# Mutational analysis of a minibinder against peptide-methionine (R)-S-oxide reductase

The starting design was a 68-residue minibinder that lay with its fourth helix against the target, a peptide-methionine (R)-S-oxide reductase from jawed vertebrates. All structures and outcomes described here were computed, with prediction rather than experiment deciding how each variant fared.

Target sequence: MRCSPRGPPFLYTLLSCSVITLFLLSGTCRSKKTWPKTFPEEELRKRLTPMQYHVTQQKGTESAFTGKYVDNKEEGTYHCVVCGAPLFMSEKKFDSGSGWPSFFDLINKDAIAQTDDFSYGMHRVETTCSQCGAHLGHLFDDGPRPTKKRYCINSASLSFQPKNSATEEVEASGAAGQSSTSKNEEL

Starting binder sequence: ELLFFFFFFNLGGPFYDYYYFYEYYKRRRRTREDRRFFRQFERLMRRAQQDPDAAQFAIALFNRYRRR

Modelled complex:
């Protein structure tokens, strides 16, 4: 209701269609939430799977036990699938029995943004990536000590960087490079 | 009942523990609050097969209930 066309005297905006006037209107009528990183919708539709897009961009929830990280026990770091920001360390992951990846703490306190969600007549807390606003899941208060928190996260919002395979993947890619392979074959 | 058993079974992990606790608390429900909780929970569980948000909500409600 903030952009009522009649109530406010258009006087604050009649000062000659200046860039300043447009900037003020733009700032006043913009979404309440802007993110440090933004991506064109076309890019996201091309690089994200339909499930990743549905979850991260449309606030969807994957079915229980279908996510590839539900049972992942590998050491490493979970990142936002949209922007790559680090979100959770594997050491904070626990078996909740819920059917979704569950974490009792963040990688750091600024990794996510929180928004109240009353969509089922119960207070839930939506979690989003603090850098790009991708929907991740919800926060519950039924988690283990020490935090008593359960970050219930969609696998489709995450990518995973194994502790040691980042080095191995980089080395394998470099070793699979044409020059490396060619030299070995000549020898 | 059998439907709720299969739902808890399909959750995986410590599913059997959840089913045991569900049956334990259901048999011991005494108050209007208890009966209201189980009506709400069971309605959500029926939706949960096709609605992941209902499943997450049901799990959170049950966890809060059993911690009382």
């Amino acid at each position: 209701m903030r952009c009522s066309p009649r109530g406010p005297p258009f006087l604050y905006t009649l000062l000659s269609c200046s860039v300043i006037t447009l900037f003020l209107l733009s700032g006043t009528c913009r979404s309440k939430k802007t993110w440090p990183k933004t991506f064109p919708e076309e890019e996201l539709r091309k690089r994200l799977t339909p499930m990743q897009y549905h979850v991260t961009q449309q606030k969807g929830t994957e079915s229980a036990f279908t996510g590839k990280y539900v049972d992942n026990k590998e050491e490493g770091t979970y990142h936002c699938v949209v922007c790559g920001a680090p979100l959770f360390m594997s050491e904070k992951k626990f078996d909740s029995g819920s059917g979704w990846p569950s974490f009792f703490d963040l990688i750091n306190k600024d990794a996510i943004a929180q928004t109240d969600d009353f969509s089922y007549g119960m207070h839930r807390v939506e979690t989003t990536c603090s850098q790009c606003g991708a929907h991740l899941g919800h926060l519950f208060d039924d988690g283990p000590r020490p935090t008593k928190k359960r970050y219930c996260i969609n696998s489709a919002s995450l990518s995973f960087q194994p502790k040691n395979s980042a080095t191995e993947e980089v080395e394998a890619s470099g070793a699979a490079g044409q020059s490396s392979t060619s030299k070995n074959e000549e020898l | 009942e059998l439907l709720f058993f299969f739902f808890f079974f399909n959750l995986g992990g410590p599913f059997y523990d959840y089913y045991y606790f569900y049956e334990y608390y259901k048999r011991r429900r005494r108050t209007r609050e208890d009966r209201r909780f189980f009506r709400q929970f069971e309605r959500l569980m029926r939706r949960a097969q096709q609605d992941p948000d209902a499943a997450q909500f049901a799990i959170a409600l049950f966890n809060r209930y059993r911690r009382r």

At the beginning of helix 4, binder P52 rested on the target's T61–S63 loop, and binder D53 formed a salt bridge with target R124. Further along, Q56, F57, A60 and L61 faced a largely aromatic and hydrophobic target surface comprising W100, Y120, M122, F140 and C152, while N63 and R67 reached target D142. Outside this helix, binder R47 and D51 contacted target Y120, and binder L11 touched target F65.

Each round introduced mutations into the current lead, the best design up to that point, and was judged against it. Mutations always refer to the binder.

## Round 1. F57L and N63D

Both mutations lay in helix 4, where F57 packed against target Y120 and M122, and N63 hydrogen-bonded to target D142. Predicted engagement of the target waned sharply, and the starting design remained the lead.

The variant could not be placed reliably on the target. N63D probably contributed, since it would exchange a hydrogen-bond donor for a carboxylate beside the negatively charged D142, although it was not tested alone.

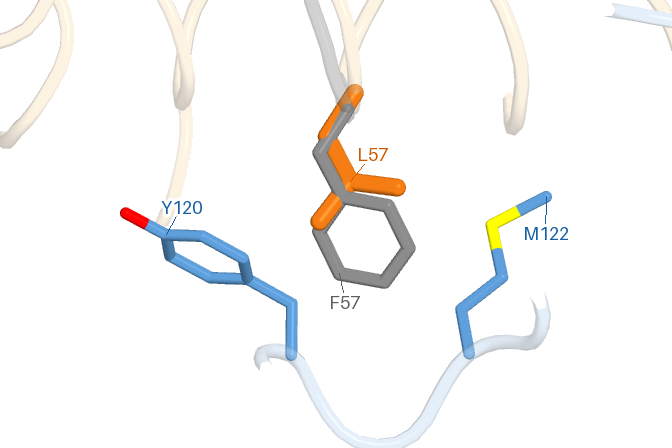
F57L overlaid on the earlier pose near target Y120 and M122, with the old side chain in gray, the new one in orange and target residues in blue. These views use one predicted model apiece and draw its polar contacts as dashes; the description keeps to bonds found in a majority of the models.

## Round 2. D53S and F57L

F57L was next paired with a mutation of D53, which hydrogen-bonded to target T61, lay against Y120 and formed the salt bridge with R124. Predicted affinity was essentially unchanged, and the lead was retained.

S53 kept only the Y120 contact, whereas L57 touched Y120, M122 and R124. The salt bridge thus appeared dispensable here, unless the leucine compensated for it. The tolerance of L57 also pointed to N63D as the likelier cause of the first result.

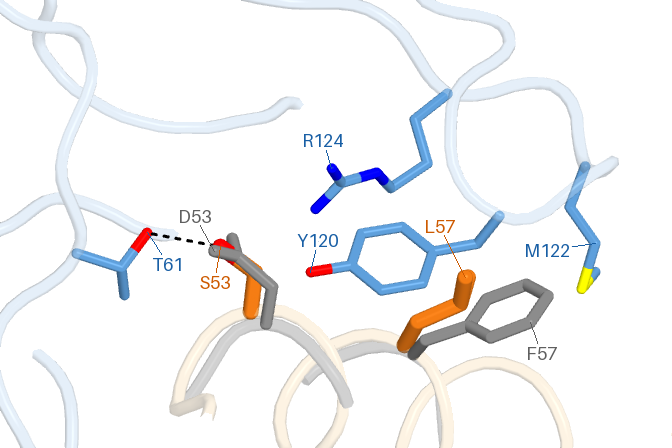
F57L and D53S with target T61, Y120, M122 and R124.

## Round 3. N10H and I59L

N10, in helix 1, grazed target F65, and I59, in helix 4, rested on target S98. Applied to the current lead, the pair was predicted to disfavor binding and was discarded.

No dependable binding mode emerged. Leucine branches differently from isoleucine and may have fitted less well against S98, but these modest contacts did not clearly explain the loss.

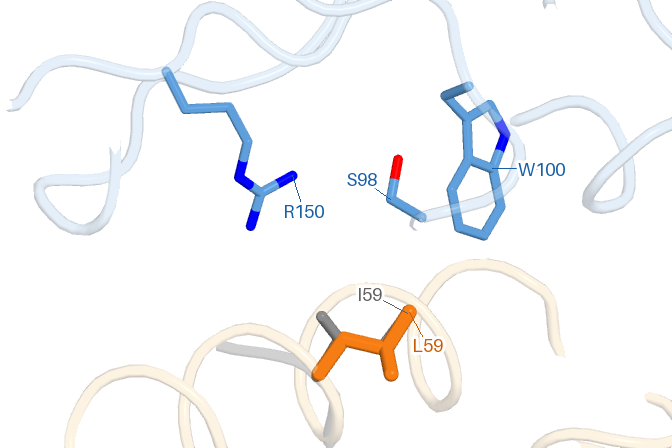
I59L with target S98, W100 and R150.

## Round 4. Q56P and A60E

These mutations altered successive turns of helix 4, where Q56 contacted target W100 and C152 and A60 contacted target F140. Together they were a large loss for predicted binding and were not kept.

The position of the binder became uncertain, and either mutation could have been responsible. Proline lacks the backbone NH used in helical hydrogen bonding, and glutamate at position 60 would bring a charge against a phenyl ring and close to target D142.

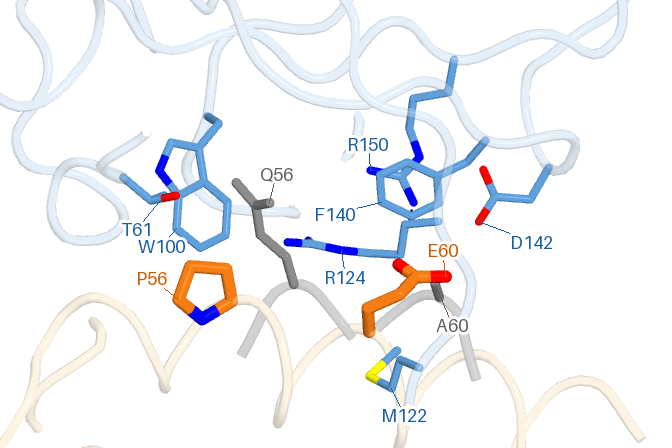
Q56P and A60E with target T61, W100, M122, R124, F140, D142 and R150.

## Round 5. P52L and A54I

At the start of helix 4, P52 sat against target T61, E62 and S63, while A54 only brushed target Y120. Modelled engagement fell steeply, leaving the lead unchanged.

No convincing complex was obtained. Proline suits the first turn of a helix, and two bulkier hydrophobic residues may have disturbed that turn or crowded the polar target loop.

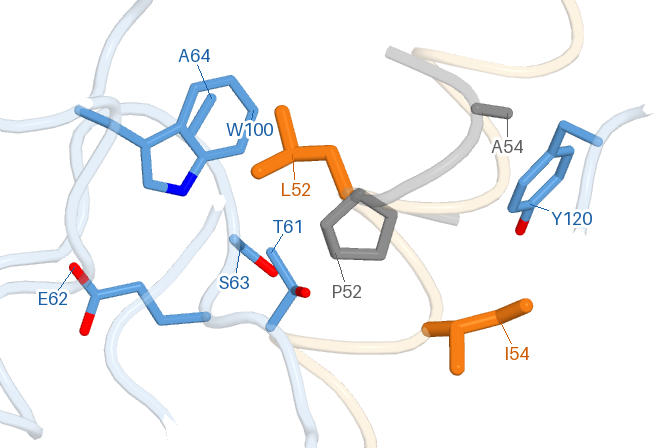
P52L and A54I superimposed on the earlier pose, with target T61, E62, S63, A64, W100 and Y120.

## Round 6. P14K and Q56E

P14, in the loop after helix 1, lightly touched target G97, and Q56 lay against target W100 and C152. Predicted affinity improved, and the variant became the current lead, carrying both mutations forward.

E56 preserved the glutamine's contacts and added packing with target H138 and F140, a hydrogen bond to H138 and a salt bridge with R124. Binder F57 also reached target S119, whereas K14 made no persistent contact. Although the mutations were not separated, Q56E offered the clearer explanation: a side chain of almost the same shape now supplied a negative charge to a site containing arginine and histidine.

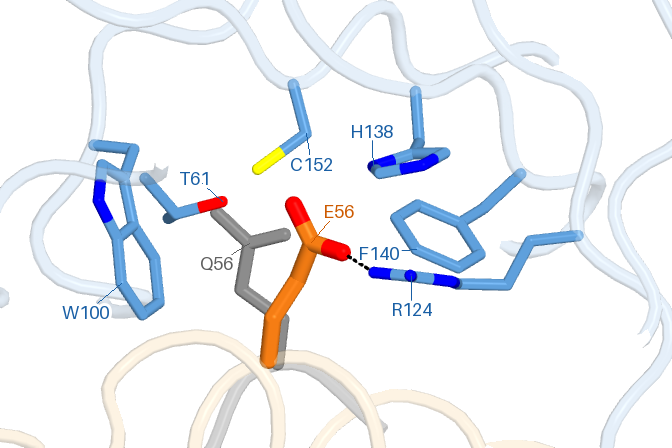
Q56E with target T61, W100, R124, H138, F140 and C152.

## Round 7. F9L and F57A

F9, in helix 1, had no consistent contact with the target, while F57 now spanned target S119, Y120, M122 and R124. Applied to the current lead, these mutations favored binding in the prediction, and both were adopted.

L9 remained outside the interface, and A57 touched only Y120 and R124. Its neighbors gained interactions, however: binder D53 packed against target T61 and hydrogen-bonded to Y120, and the backbone of binder A54 also bonded to Y120. Removing the ring may have let the helix settle more closely, though an indirect contribution from F9L could not be excluded.

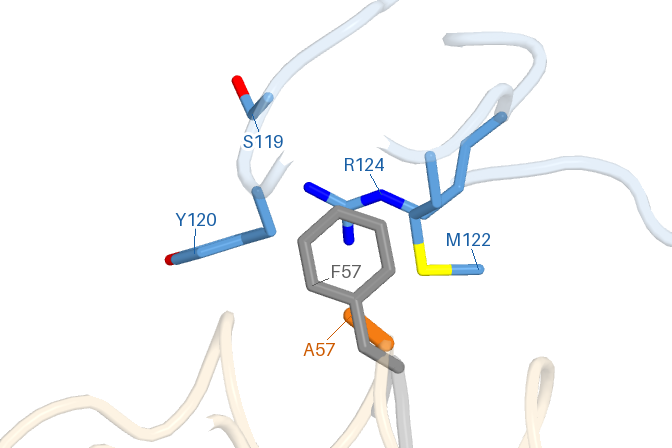
F57A with target S119, Y120, M122 and R124.

## Round 8. K14Y, L44F, D51T and R67E

K14 skimmed target S96, L44 in helix 3 packed against target Y120, and D51, in the following loop, hydrogen-bonded to that tyrosine. R67 had no stable contact in this lead. The combination was a large loss for computed binding and was set aside.

Y14 reached target F65 and G97, and both F44 and binder A48 contacted Y120. However, T51 lost the hydrogen bond, binder R47 left Y120, and binder Q40 lost its bonds to the backbone of target Y120 and G121. E67 also placed a negative charge near target D141 and D142. The added packing apparently failed to offset the disrupted network around Y120 and the possible repulsion.

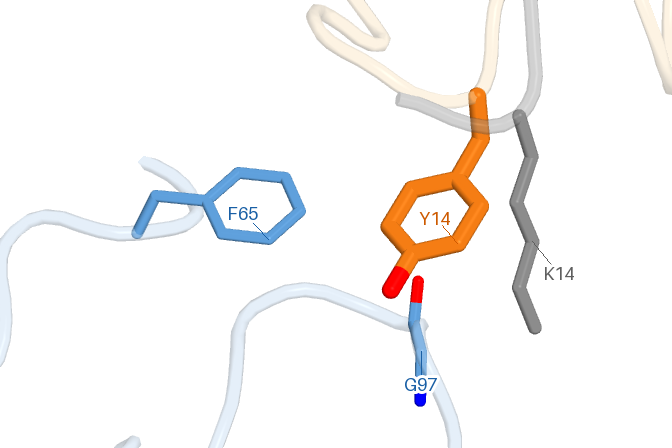
K14Y with target F65 and G97, the old binder superimposed on the new pose.

## Round 9. R43E and P52N

R43, in helix 3, made marginal contact with target Y120, and P52 rested on the target's T61–S63 loop. Predicted engagement persisted at about the same level, so neither mutation was carried forward.

E43 made no regular contact. N52 retained the packing of proline and added hydrogen bonds to S63 and the T61 backbone, as suited a small amide beside a polar loop. Binder D53, meanwhile, lost its packing with T61 and its bond to Y120, so gains and losses may have cancelled.

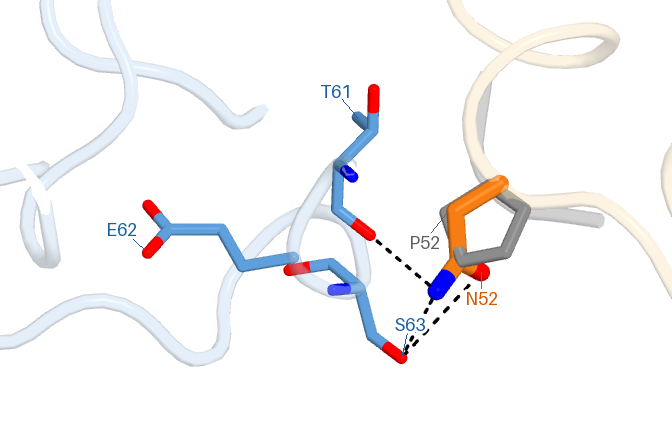
P52N with target T61, E62 and S63.

## Round 10. L44E and P52K

This round replaced L44, which lay against target Y120, and again replaced P52 on the T61–S63 loop. Expected affinity was greatly reduced, and the lead stood.

The model found no reliable pose. Glutamate would be a poor substitute for leucine against an aromatic ring, and lysine may have been too long for the space at position 52, despite the nearby negative charge of target E62.

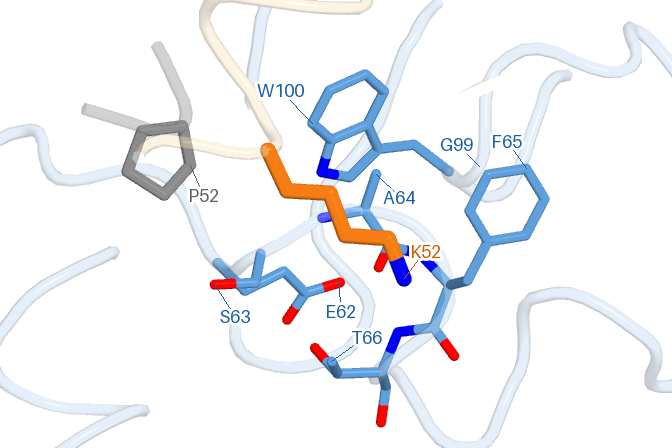
P52K overlaid on the earlier pose, with target E62, S63, A64, F65, T66, G99 and W100.

## Round 11. E56P and N63R

E56 bonded to target R124 and H138 while contacting W100, F140 and C152, and N63 hydrogen-bonded to target D142. Applied to the current lead, the pair strongly disfavored predicted binding and was dropped.

The complex was again poorly defined. Proline would remove the carboxylate and could distort the helix, consistent with round 4. Arginine might in principle pair with D142, but its own effect could not be distinguished.

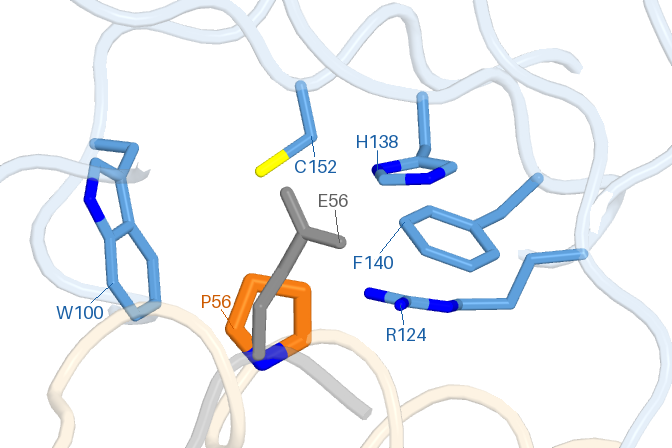
E56P placed on the earlier pose, with target W100, R124, H138, F140 and C152.

## Round 12. A60Y and N63S

A60 touched target F140, and N63, a turn further along helix 4, bonded to target D142. The pair was approximately binding-neutral in the model and did not displace the lead.

Y60 extended across target M122, F140, D141 and D142, hydrogen-bonding to D141, while S63 preserved the bond to D142. Binder A57 and I59 gained contacts with target M122 and W100, respectively, but binder Q40 and R64 lost their bonds to the backbone of target G121 and H123. Position 60 therefore had room for a ring, which suggested that the glutamate in round 4 had not been limited by size.

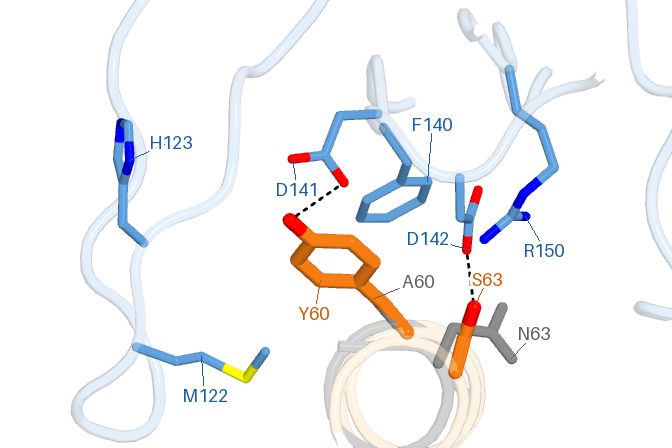
A60Y and N63S with target M122, H123, F140, D141, D142 and R150.

## Round 13. L44V, D53N, R64P and R67F

L44 contacted target Y120, and D53 bonded to target T61, Y120 and R124. Near the end of helix 4, R64 bonded to the backbone of target H123, while R67 had no lasting partner. Computed engagement waned markedly, and the variant was not retained.

No trustworthy pose remained. D53N removed a charge, but serine had been tolerated there in an earlier background. R64P was a plausible cause, since it would both remove the side-chain hydrogen bond and interrupt the helix, although none of the four mutations was isolated.

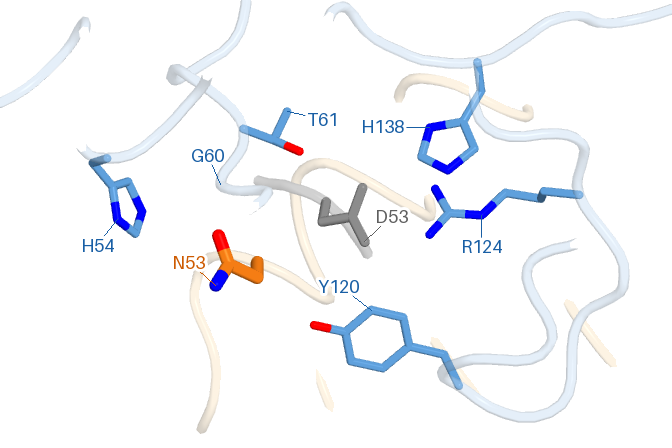
D53N with target H54, G60, T61, Y120, R124 and H138.

## Round 14. K14I, P52A, E56M and L61I

K14 grazed target S96, P52 lay on the T61–S63 loop, E56 paired with target R124 and H138, and L61 packed against target M122. Predicted affinity was much reduced, and the lead was kept.

The binder could not be positioned with confidence. Methionine could not reproduce the salt bridge of E56, while alanine would offer the loop less surface and isoleucine might fit M122 differently. Several losses may have accumulated.

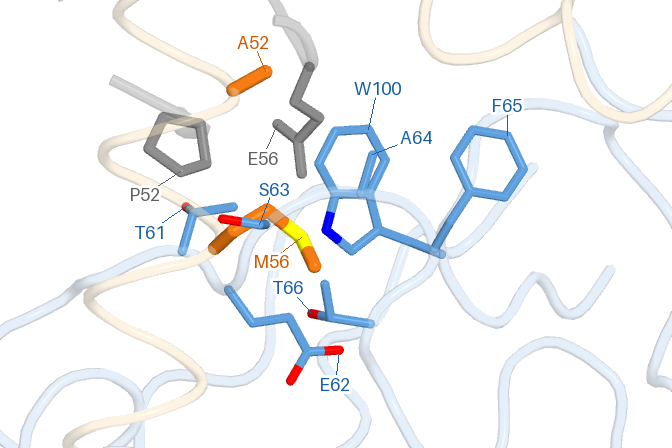
E56M and P52A overlaid on the earlier pose, with target T61, E62, S63, A64, F65, T66 and W100.

## Round 15. G13P, F15L, D17E and F21E

G13 and F15 lay in the loop after helix 1, and D17 and F21 lay in helix 2; none contacted the target consistently. Applied to the current lead, the four mutations were predicted to favor binding, and all were retained.

L15 and the neighboring K14 now packed against target F65, while P13, E17 and E21 remained outside the interface. Proline may have stiffened the loop in a shape that presented these side chains to F65, but the gain could be assigned only to the set.

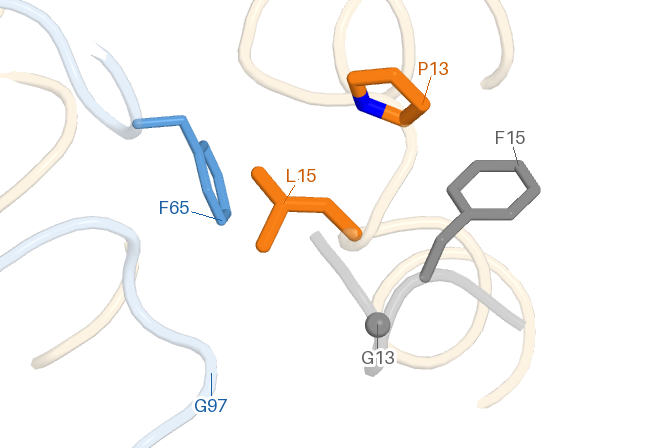
F15L and G13P with target F65 and G97, the old binder overlaid on the new pose.

## The resulting design

The round 15 variant was the best overall, with a confidently modelled interface and far better predicted binding than the starting design. It carried F9L, G13P, P14K, F15L, D17E, F21E, Q56E and F57A, and its K14 also formed a salt bridge with target D71.

Final binder sequence: ELLFFFFFLNLGPKLYEYYYEYEYYKRRRRTREDRRFFRQFERLMRRAQQDPDAAEAAIALFNRYRRR

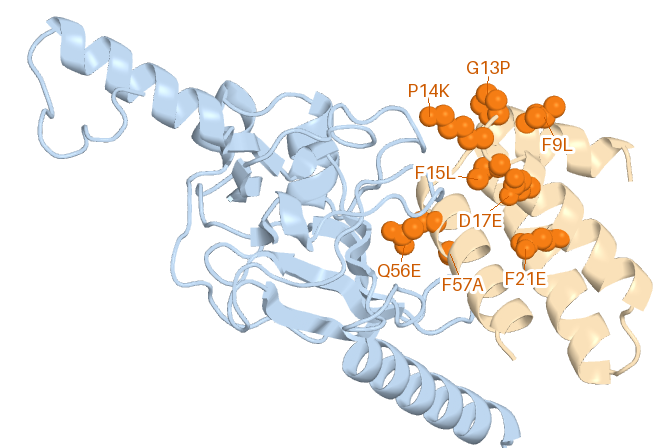
The whole final complex, with the target in pale blue, the binder in pale orange and side chains that differ from the start as orange spheres.

## What the target wanted from a binder

The predictions favored an intact helix 4, with glutamate at binder position 56 pairing with target R124 and H138 and a small residue at 57. Alanine or tyrosine at 60 covered target F140, and a neutral hydrogen-bond donor at 63, asparagine or serine, suited target D142. Proline or asparagine at 52 fitted the target's T61–S63 loop. The best design also retained I59 and L61 against target S98 and M122, and R64 against the H123 backbone.

Around target Y120, the favored arrangement combined packing from binder L44 and R47 with hydrogen bonds from Q40, D51, D53 and the A54 backbone. At the periphery, binder K14 and L15 supplied aliphatic surface for target F65, and the lysine supplied a positive charge for target D71.

The predictions argued against proline at 56 or 64, acidic residues near target D141 and D142, long or bulky hydrophobic residues at 52, and disruption of the Y120 network. Because every round combined mutations, these preferences remained inferences about the individual positions.